# An antibody Fv against an MmcQ/YjbR family protein

The surface covered by this Fv took in an aromatic and acidic loop, neighboring strands bearing lysines and hydrophobic side chains, and a second loop running into a short helix. It belonged to an MmcQ/YjbR family DNA-binding protein from Euryhalocaulis. All structures and binding effects described here were computed, and none was measured.

Target sequence: MTLDEFNAACGALQATDLTHPFGPETFIWKVGGKMFAGGSQPAGQGFAKVSFKVPDDTFEILTQEDGVIPAPYMARAKWIQVATADGMANDAIADYLAFSHKTYAAKLTRAKRAELGLD

Starting Fv: VH: QVQLVQSGGGVVQPGRSLKLSCLASGYDFSLHWFNWVKQRPGRGLEWIGRIYPSSGEIHYNQDFKDRFTISRDKSKNTLYLQMNSLRPEDTAVYYCARLIYFGGLDWGQGTLVTVSS VL: DIQMTQSPSTLSASVGDRVTITCKASENVYDLLSWYQQKPGKAPKLLIYGDDILHTGVPSRFSGSGSGTDFTLTISSLQPDDFATYYCGQTESVPLTFGQGTKVEVK

Predicted starting complex, target first:
Amino acid sequence: MTLDEFNAACGALQATDLTHPFGPETFIWKVGGKMFAGGSQPAGQGFAKVSFKVPDDTFEILTQEDGVIPAPYMARAKWIQVATADGMANDAIADYLAFSHKTYAAKLTRAKRAELGLD
Amino acid sequence: QVQLVQSGGGVVQPGRSLKLSCLASGYDFSLHWFNWVKQRPGRGLEWIGRIYPSSGEIHYNQDFKDRFTISRDKSKNTLYLQMNSLRPEDTAVYYCARLIYFGGLDWGQGTLVTVSS
Amino acid sequence: DIQMTQSPSTLSASVGDRVTITCKASENVYDLLSWYQQKPGKAPKLLIYGDDILHTGVPSRFSGSGSGTDFTLTISSLQPDDFATYYCGQTESVPLTFGQGTKVEVK
């Protein structure tokens, strides 16, 4: 997944914002102000390293695969990082981004979810 | 392992200058914000400023911008805090701290600066 | 500038107590709120970042909660190692700002 593909996938999810609190090369996507995904593209590479929340049992399985690691700084929250071009197919990444988005949207208050059109 | 190792402190007279160093080992030095933070004895934490070593971009707290200068040497993985026209109220421990991805600061051990006559 | 206000300033507690410290931001800091522990003569130690994510090696008795402007650090069962000063800090916007600290001391 390229950085442009990552940003398009996150931007297509409802009520999301792109921010750069950790530097201009790091792309942090939020839903209602909660971080749900992060991405960066190593210089000279045609793919982005992308990180997001997965289900707890899925975390244990996926982090045993080549090209998927516990996300730096987010392993205790059961985030993975797809760290290589072949670590995960784009459609699987999109499905997990939607899961991560849903997970963090559920942490918003009912009033906030209604305001943002999240169900 | 990731470490911030600080040096360059000491006792100096008012009106003098001092340059503090912070060596970042075991990191990708270029791709994190590095911060300087002041803590006077028995007091809270006060942010001085930060630098992004890849671009050299710097942000300052206005209260420090006139006397304090942040810099880096990418070839040495080292950050610097140049402190000029030192005053007794500059007596403090000075920390360098790395902003980790997804938030939070990872702190060096601190460097004591004492400004007294 | 975003002002961070901690409450209480000092807290007396016994081992085994549930301890709660609050932090209020003058503006929305979203989830870019962190908690630090500091003991005399030592650097601050990161406990929690991203509002509620435990840093590596931090015991599960520590937890963070809240959102936007109102945040809470909880220690579910205070241990002898937990007597220290605690700070909240925001990294949403420059200047980075910290609460004034909460000293947790022996009752």

Numbering is sequential along each chain and follows no antibody scheme. H: and L: mark the heavy and light chains, and residues without a prefix are the target's. Each mutant was compared with the parent sequence, meaning the best design up to that point.

In the starting model, the heavy chain covered the loop from Phe22 to Glu25 and set H:Phe102 against Ile28, Met35, Met74 and Trp79. Both chains met Tyr73, and light-chain carboxylates paired with Lys30, Lys34 and Lys107.

## CDR-H1, CDR-L1 and the contacts around Tyr73

The first mutant was H:L31F/L:Y30P. H:Leu31 had only grazed Phe22 and Glu25, while L:Tyr30 had rested on Gly33. With these replacements, the target was predicted to be bound better than by the starting Fv, and the mutant became the parent sequence. H:Phe31 packed against Glu25, and L:Pro30 kept the Gly33 contact while adding a backbone hydrogen bond to Lys34, although L:Leu32 lost Pro21. A larger heavy-chain contact or a stiffer CDR-L1 could each have helped.

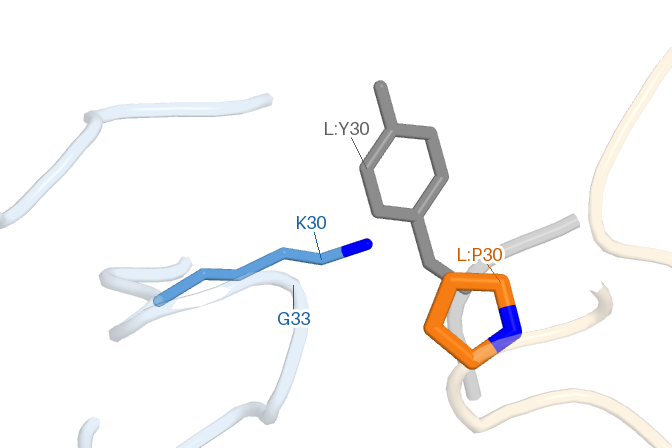
L:Y30P beside Lys30 and Gly33, with the old side chain gray, the new one orange and target residues blue. These views use one predicted model apiece and draw its polar contacts as dashes; some don't hold up in repeat predictions, and the text doesn't count them.

H:Y101D changed a CDR-H3 tyrosine that lay against both Phe22 and Tyr73. Binding was expected to be poorer, and the parent sequence was kept. The aspartate still reached Tyr73 but no longer packed on Phe22, so the loss of aromatic contact probably cost something in this background.

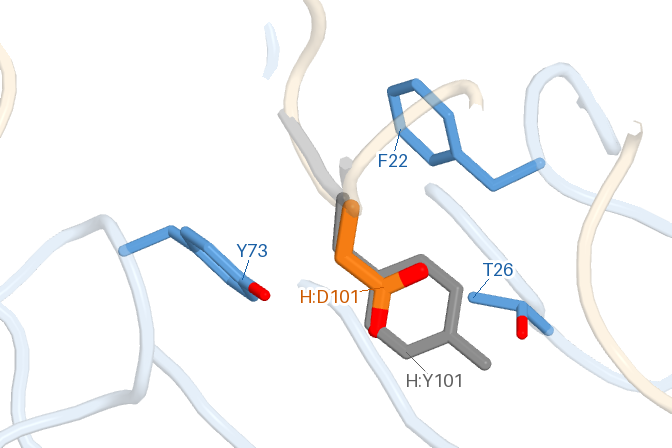
H:Y101D with Phe22, Thr26 and Tyr73.

L:Y49W altered a framework residue that packed against Tyr73 and hydrogen-bonded to its backbone. The mutant's affinity was estimated to be lower than that of the parent sequence, which stayed in place. Tryptophan touched both Tyr73 and Met74, and polar contacts to Lys34 and Arg76 appeared elsewhere, but the hydrogen bond to Tyr73 was gone. The tyrosine hydroxyl seemed to be worth more than a larger ring.

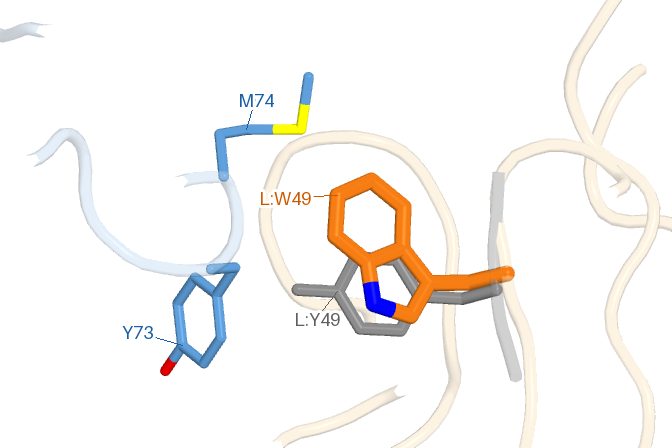
L:Y49W with Tyr73 and Met74.

In L:P30H/L:D31G/L:T56Y, the outgoing proline had contacted Gly33 and Lys34, the aspartate had packed on Lys34 and Met35 and bonded to the Met35 backbone, and the threonine had just brushed Arg76. The combination was predicted to be unfavorable for binding and was dropped. L:His30 reached Lys30 and Gly33, L:Gly31 made a backbone hydrogen bond with Gly33, and L:Tyr56 remained marginal. Losing the aspartate's hold on Met35 was a plausible cause, though the three replacements could not be separated.

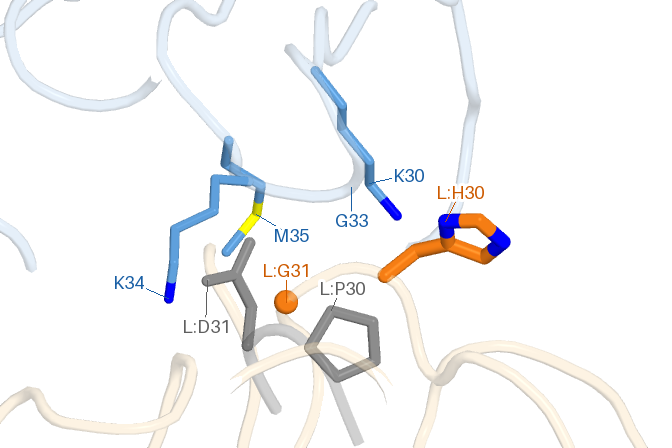
L:P30H/L:D31G with Lys30, Gly33, Lys34 and Met35.

H:F31Y/H:G103D changed the phenylalanine lying on Glu25 and a glycine at the fringe of Phe22. The target was predicted to be bound far worse than by the parent sequence, which was retained. The complex could not be modelled reliably, leaving no contacts to interpret. Putting a charged side chain where there had been none was the more drastic change, but this mutant alone could not assign the blame.

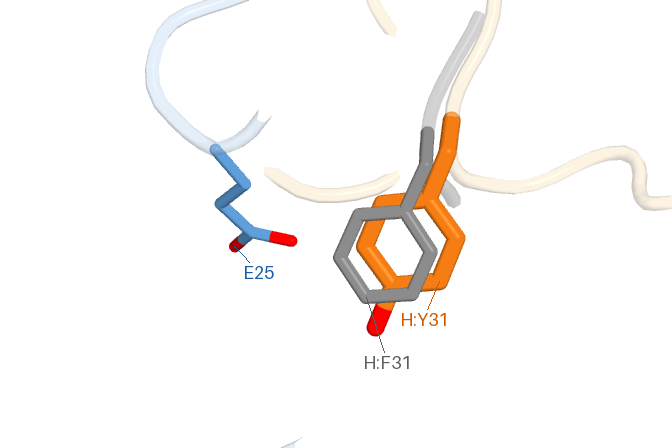
H:F31Y with Glu25.

## The light chain along Met74 and Met35

L:I53V shortened a CDR-L2 side chain that sat on Met74. Binding was expected to be better, and this mutant became the parent sequence. Valine touched Ala77 as well as Met74, L:Asp51 regained a salt bridge with Lys34, and a backbone hydrogen bond to Arg76 passed from L:Leu54 to L:Val58. Removing one carbon may have let the loop settle more closely against the helix.

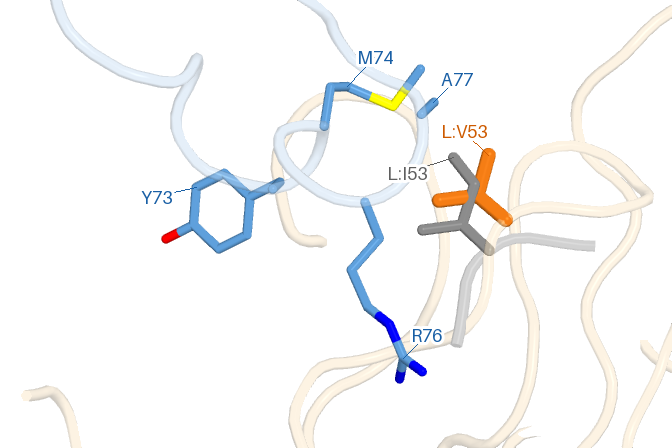
L:I53V with Tyr73, Met74, Arg76 and Ala77.

L:D31E lengthened the aspartate that lay against Lys34 and Met35 and bonded to the Met35 backbone. Affinity was estimated to be far lower than that of the parent sequence, so the aspartate stayed. Glutamate made the same contacts, which left the result unexplained. Its extra methylene may have been hard to accommodate at such short range.

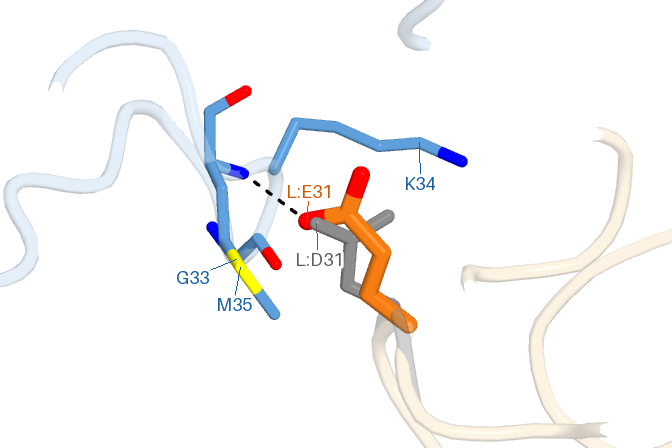
L:D31E with Gly33, Lys34 and Met35.

H:I58T/L:P30Y/L:V53I restored two starting residues and changed an isoleucine that had no persistent contact with the target. L:Pro30 had been resting on Gly33, and L:Val53 on Met74 and Ala77. The set was predicted to be unfavorable for binding and was not kept. H:Thr58 stayed clear of the target and L:Tyr30 still met Gly33, but L:Ile53 lacked the Ala77 contact. That agreed with the earlier preference for valine, although the other replacements may have contributed.

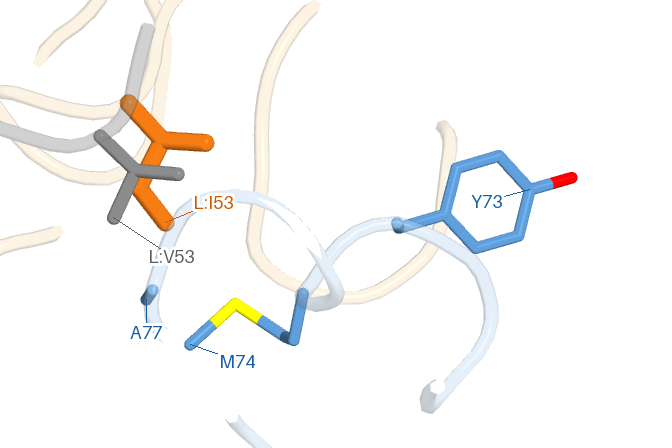
L:V53I with Tyr73, Met74 and Ala77.

## Around the loop from Pro21 to Glu25

H:G103L put a branched side chain on the glycine bordering Phe22. The target was predicted to be bound far worse than by the parent sequence, and glycine was retained. No dependable model of the complex emerged. Because this replacement stood alone, it suggested that CDR-H3 needed either the space or the backbone freedom of glycine, which could also account for the earlier mutant carrying H:Asp103.

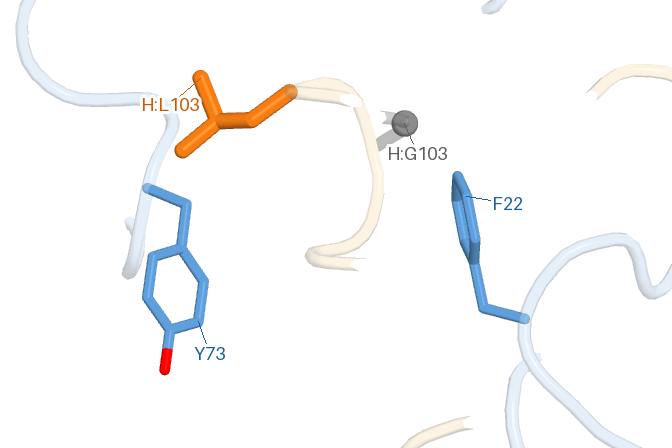
H:G103L with Phe22 and Tyr73.

H:L99I/H:Y101R/L:L54F replaced a leucine on Phe22, the tyrosine touching Phe22 and Tyr73, and a leucine on Arg76. Binding was expected to be far poorer, and the parent sequence stood. H:Ile99 and L:Phe54 kept their partners, but H:Arg101 only skimmed Phe22, Thr26, Ser51 and Gln81. H:Phe102 also lost Ile28, and L:Val58 lost its bond to Arg76. The combination had probably disturbed the seating of CDR-H3 on the hydrophobic patch.

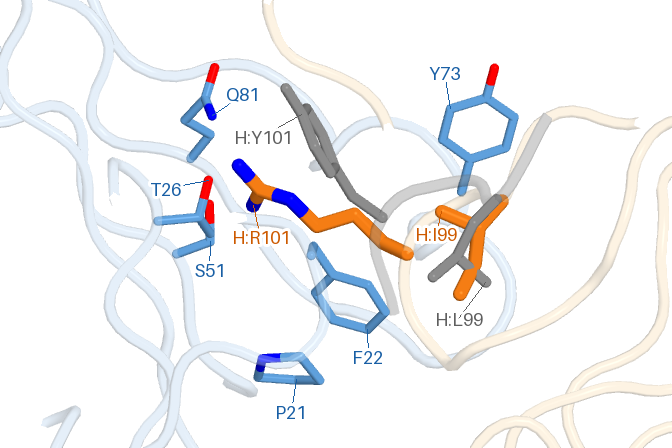
H:L99I/H:Y101R with Pro21, Phe22, Thr26, Ser51, Tyr73 and Gln81.

L:E92P removed the CDR-L3 glutamate that formed a salt bridge with Lys30. Affinity was estimated to be lower than that of the parent sequence, and the glutamate was kept. Proline made only glancing contact with Pro21, and L:Pro30 came away from Gly33. The missing charge pair was the simplest explanation, perhaps compounded by a change in loop shape.

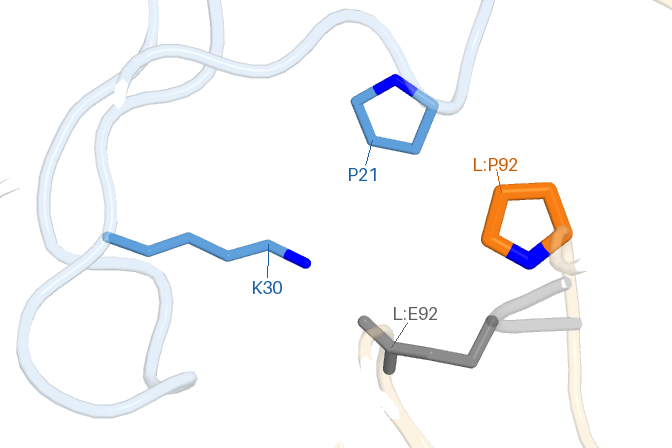
L:E92P with Pro21 and Lys30.

H:Y52S shortened the CDR-H2 tyrosine that lay along Gly23, Pro24 and Glu25 and hydrogen-bonded to Glu25. It was predicted to be very unfavorable for binding and was discarded. The mutant could not be placed on the target with confidence. Serine has a hydroxyl, but presumably could neither cover the loop nor reach as far as tyrosine had.

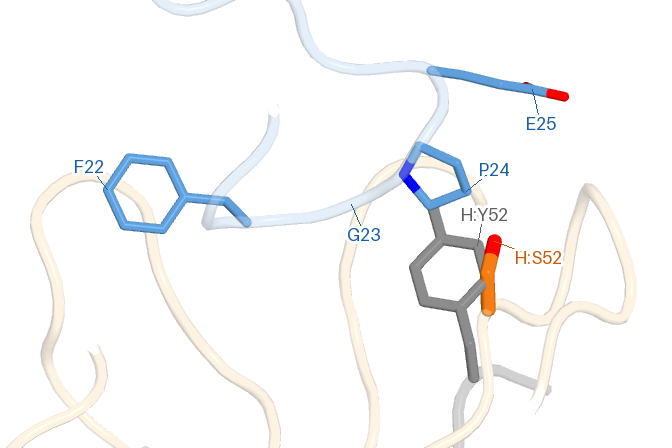
H:Y52S with Phe22, Gly23, Pro24 and Glu25.

H:F31R/H:Y101D/L:T56D changed the phenylalanine on Glu25, the tyrosine on Phe22 and Tyr73, and the threonine at the edge of Arg76. The target was predicted to be bound better than before, and this mutant became the parent sequence. H:Arg31 kept the packing on Glu25, added a salt bridge to it and hydrogen-bonded to the Gln41 backbone. Both aspartates made only faint contacts. Since H:Y101D alone had been unfavorable in an earlier background, the arginine was the likeliest source of the gain, though it was never tested alone.

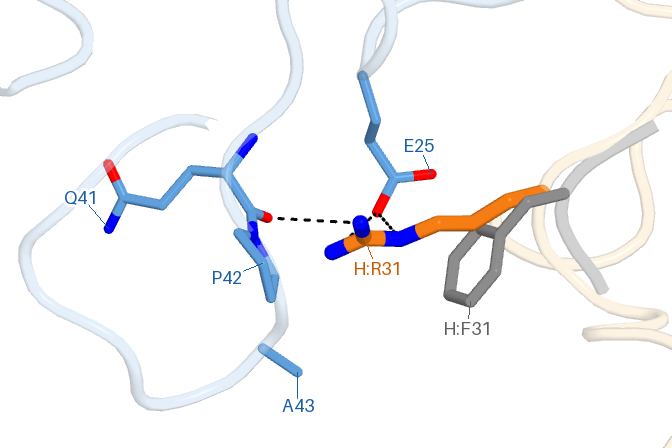
H:F31R with Glu25, Gln41, Pro42 and Ala43.

H:G103I/L:Y49M/L:D56S replaced the glycine near Phe22, the tyrosine bonded to the Tyr73 backbone and the aspartate bordering Arg76. Binding was expected to be far poorer, so the parent sequence was kept. None of the new residues held a stable contact with the target, and both the L:Asp51 salt bridge to Lys34 and the L:His55 bond to Arg76 disappeared. The result fitted the earlier sensitivity of H:Gly103 and L:Tyr49, without showing which mattered more.

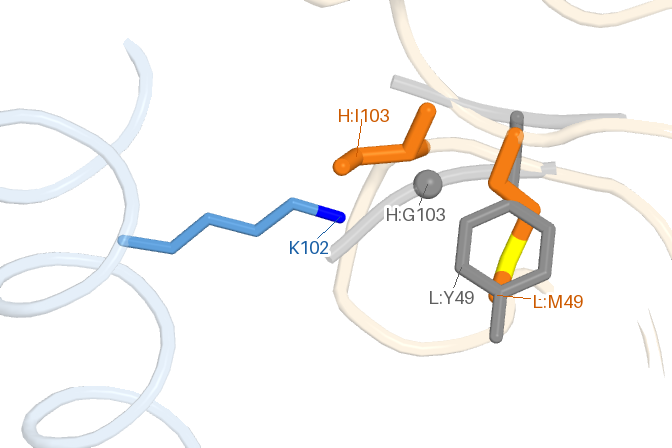
L:Y49M/H:G103I with Lys102, the parent Fv being superposed on the mutant's pose.

## What the surface asked of a binder

The best design overall carried H:L31R/H:Y101D/L:Y30P/L:I53V/L:T56D. It was predicted to bind far better than the starting Fv, and its interface was modelled with confidence.

Final Fv: VH: QVQLVQSGGGVVQPGRSLKLSCLASGYDFSRHWFNWVKQRPGRGLEWIGRIYPSSGEIHYNQDFKDRFTISRDKSKNTLYLQMNSLRPEDTAVYYCARLIDFGGLDWGQGTLVTVSS VL: DIQMTQSPSTLSASVGDRVTITCKASENVPDLLSWYQQKPGKAPKLLIYGDDVLHDGVPSRFSGSGSGTDFTLTISSLQPDDFATYYCGQTESVPLTFGQGTKVEVK

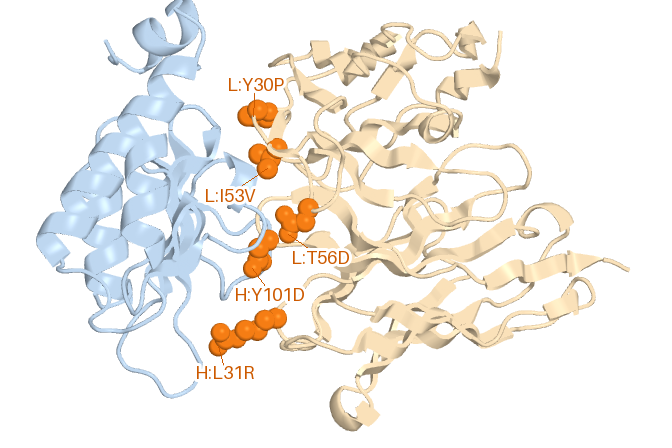
The final complex, with the target pale blue, the Fv pale orange and side chains that differ from the start as orange spheres.

The predictions favored a hydrophobic center, with H:Phe102 on Ile28, Met35, Met74 and Trp79, and with H:Trp33, H:Leu99 and L:Leu32 around Phe22. Of these, only H:Leu99 was varied, so their importance rested on the modelled contacts. Tyrosines able to both pack and hydrogen-bond were preferred at H:52, along Gly23 to Glu25, and at L:49, against Tyr73.

Around that center, the models favored complementary charges: arginine at H:31 for Glu25, glutamate at L:92 for Lys30 and the unvaried aspartate at L:51 for Lys34. Compact side chains suited the close approaches, namely aspartate at L:31 by the Met35 backbone, valine at L:53 by Met74 and Ala77, and possibly proline at L:30. The aspartates at H:101 and L:56 had no demonstrated benefit of their own.

The predictions argued most strongly against adding a side chain at H:103, shrinking H:Tyr52 or lengthening L:Asp31. They also disfavored giving up the L:Tyr49 hydroxyl or the L:Glu92 charge.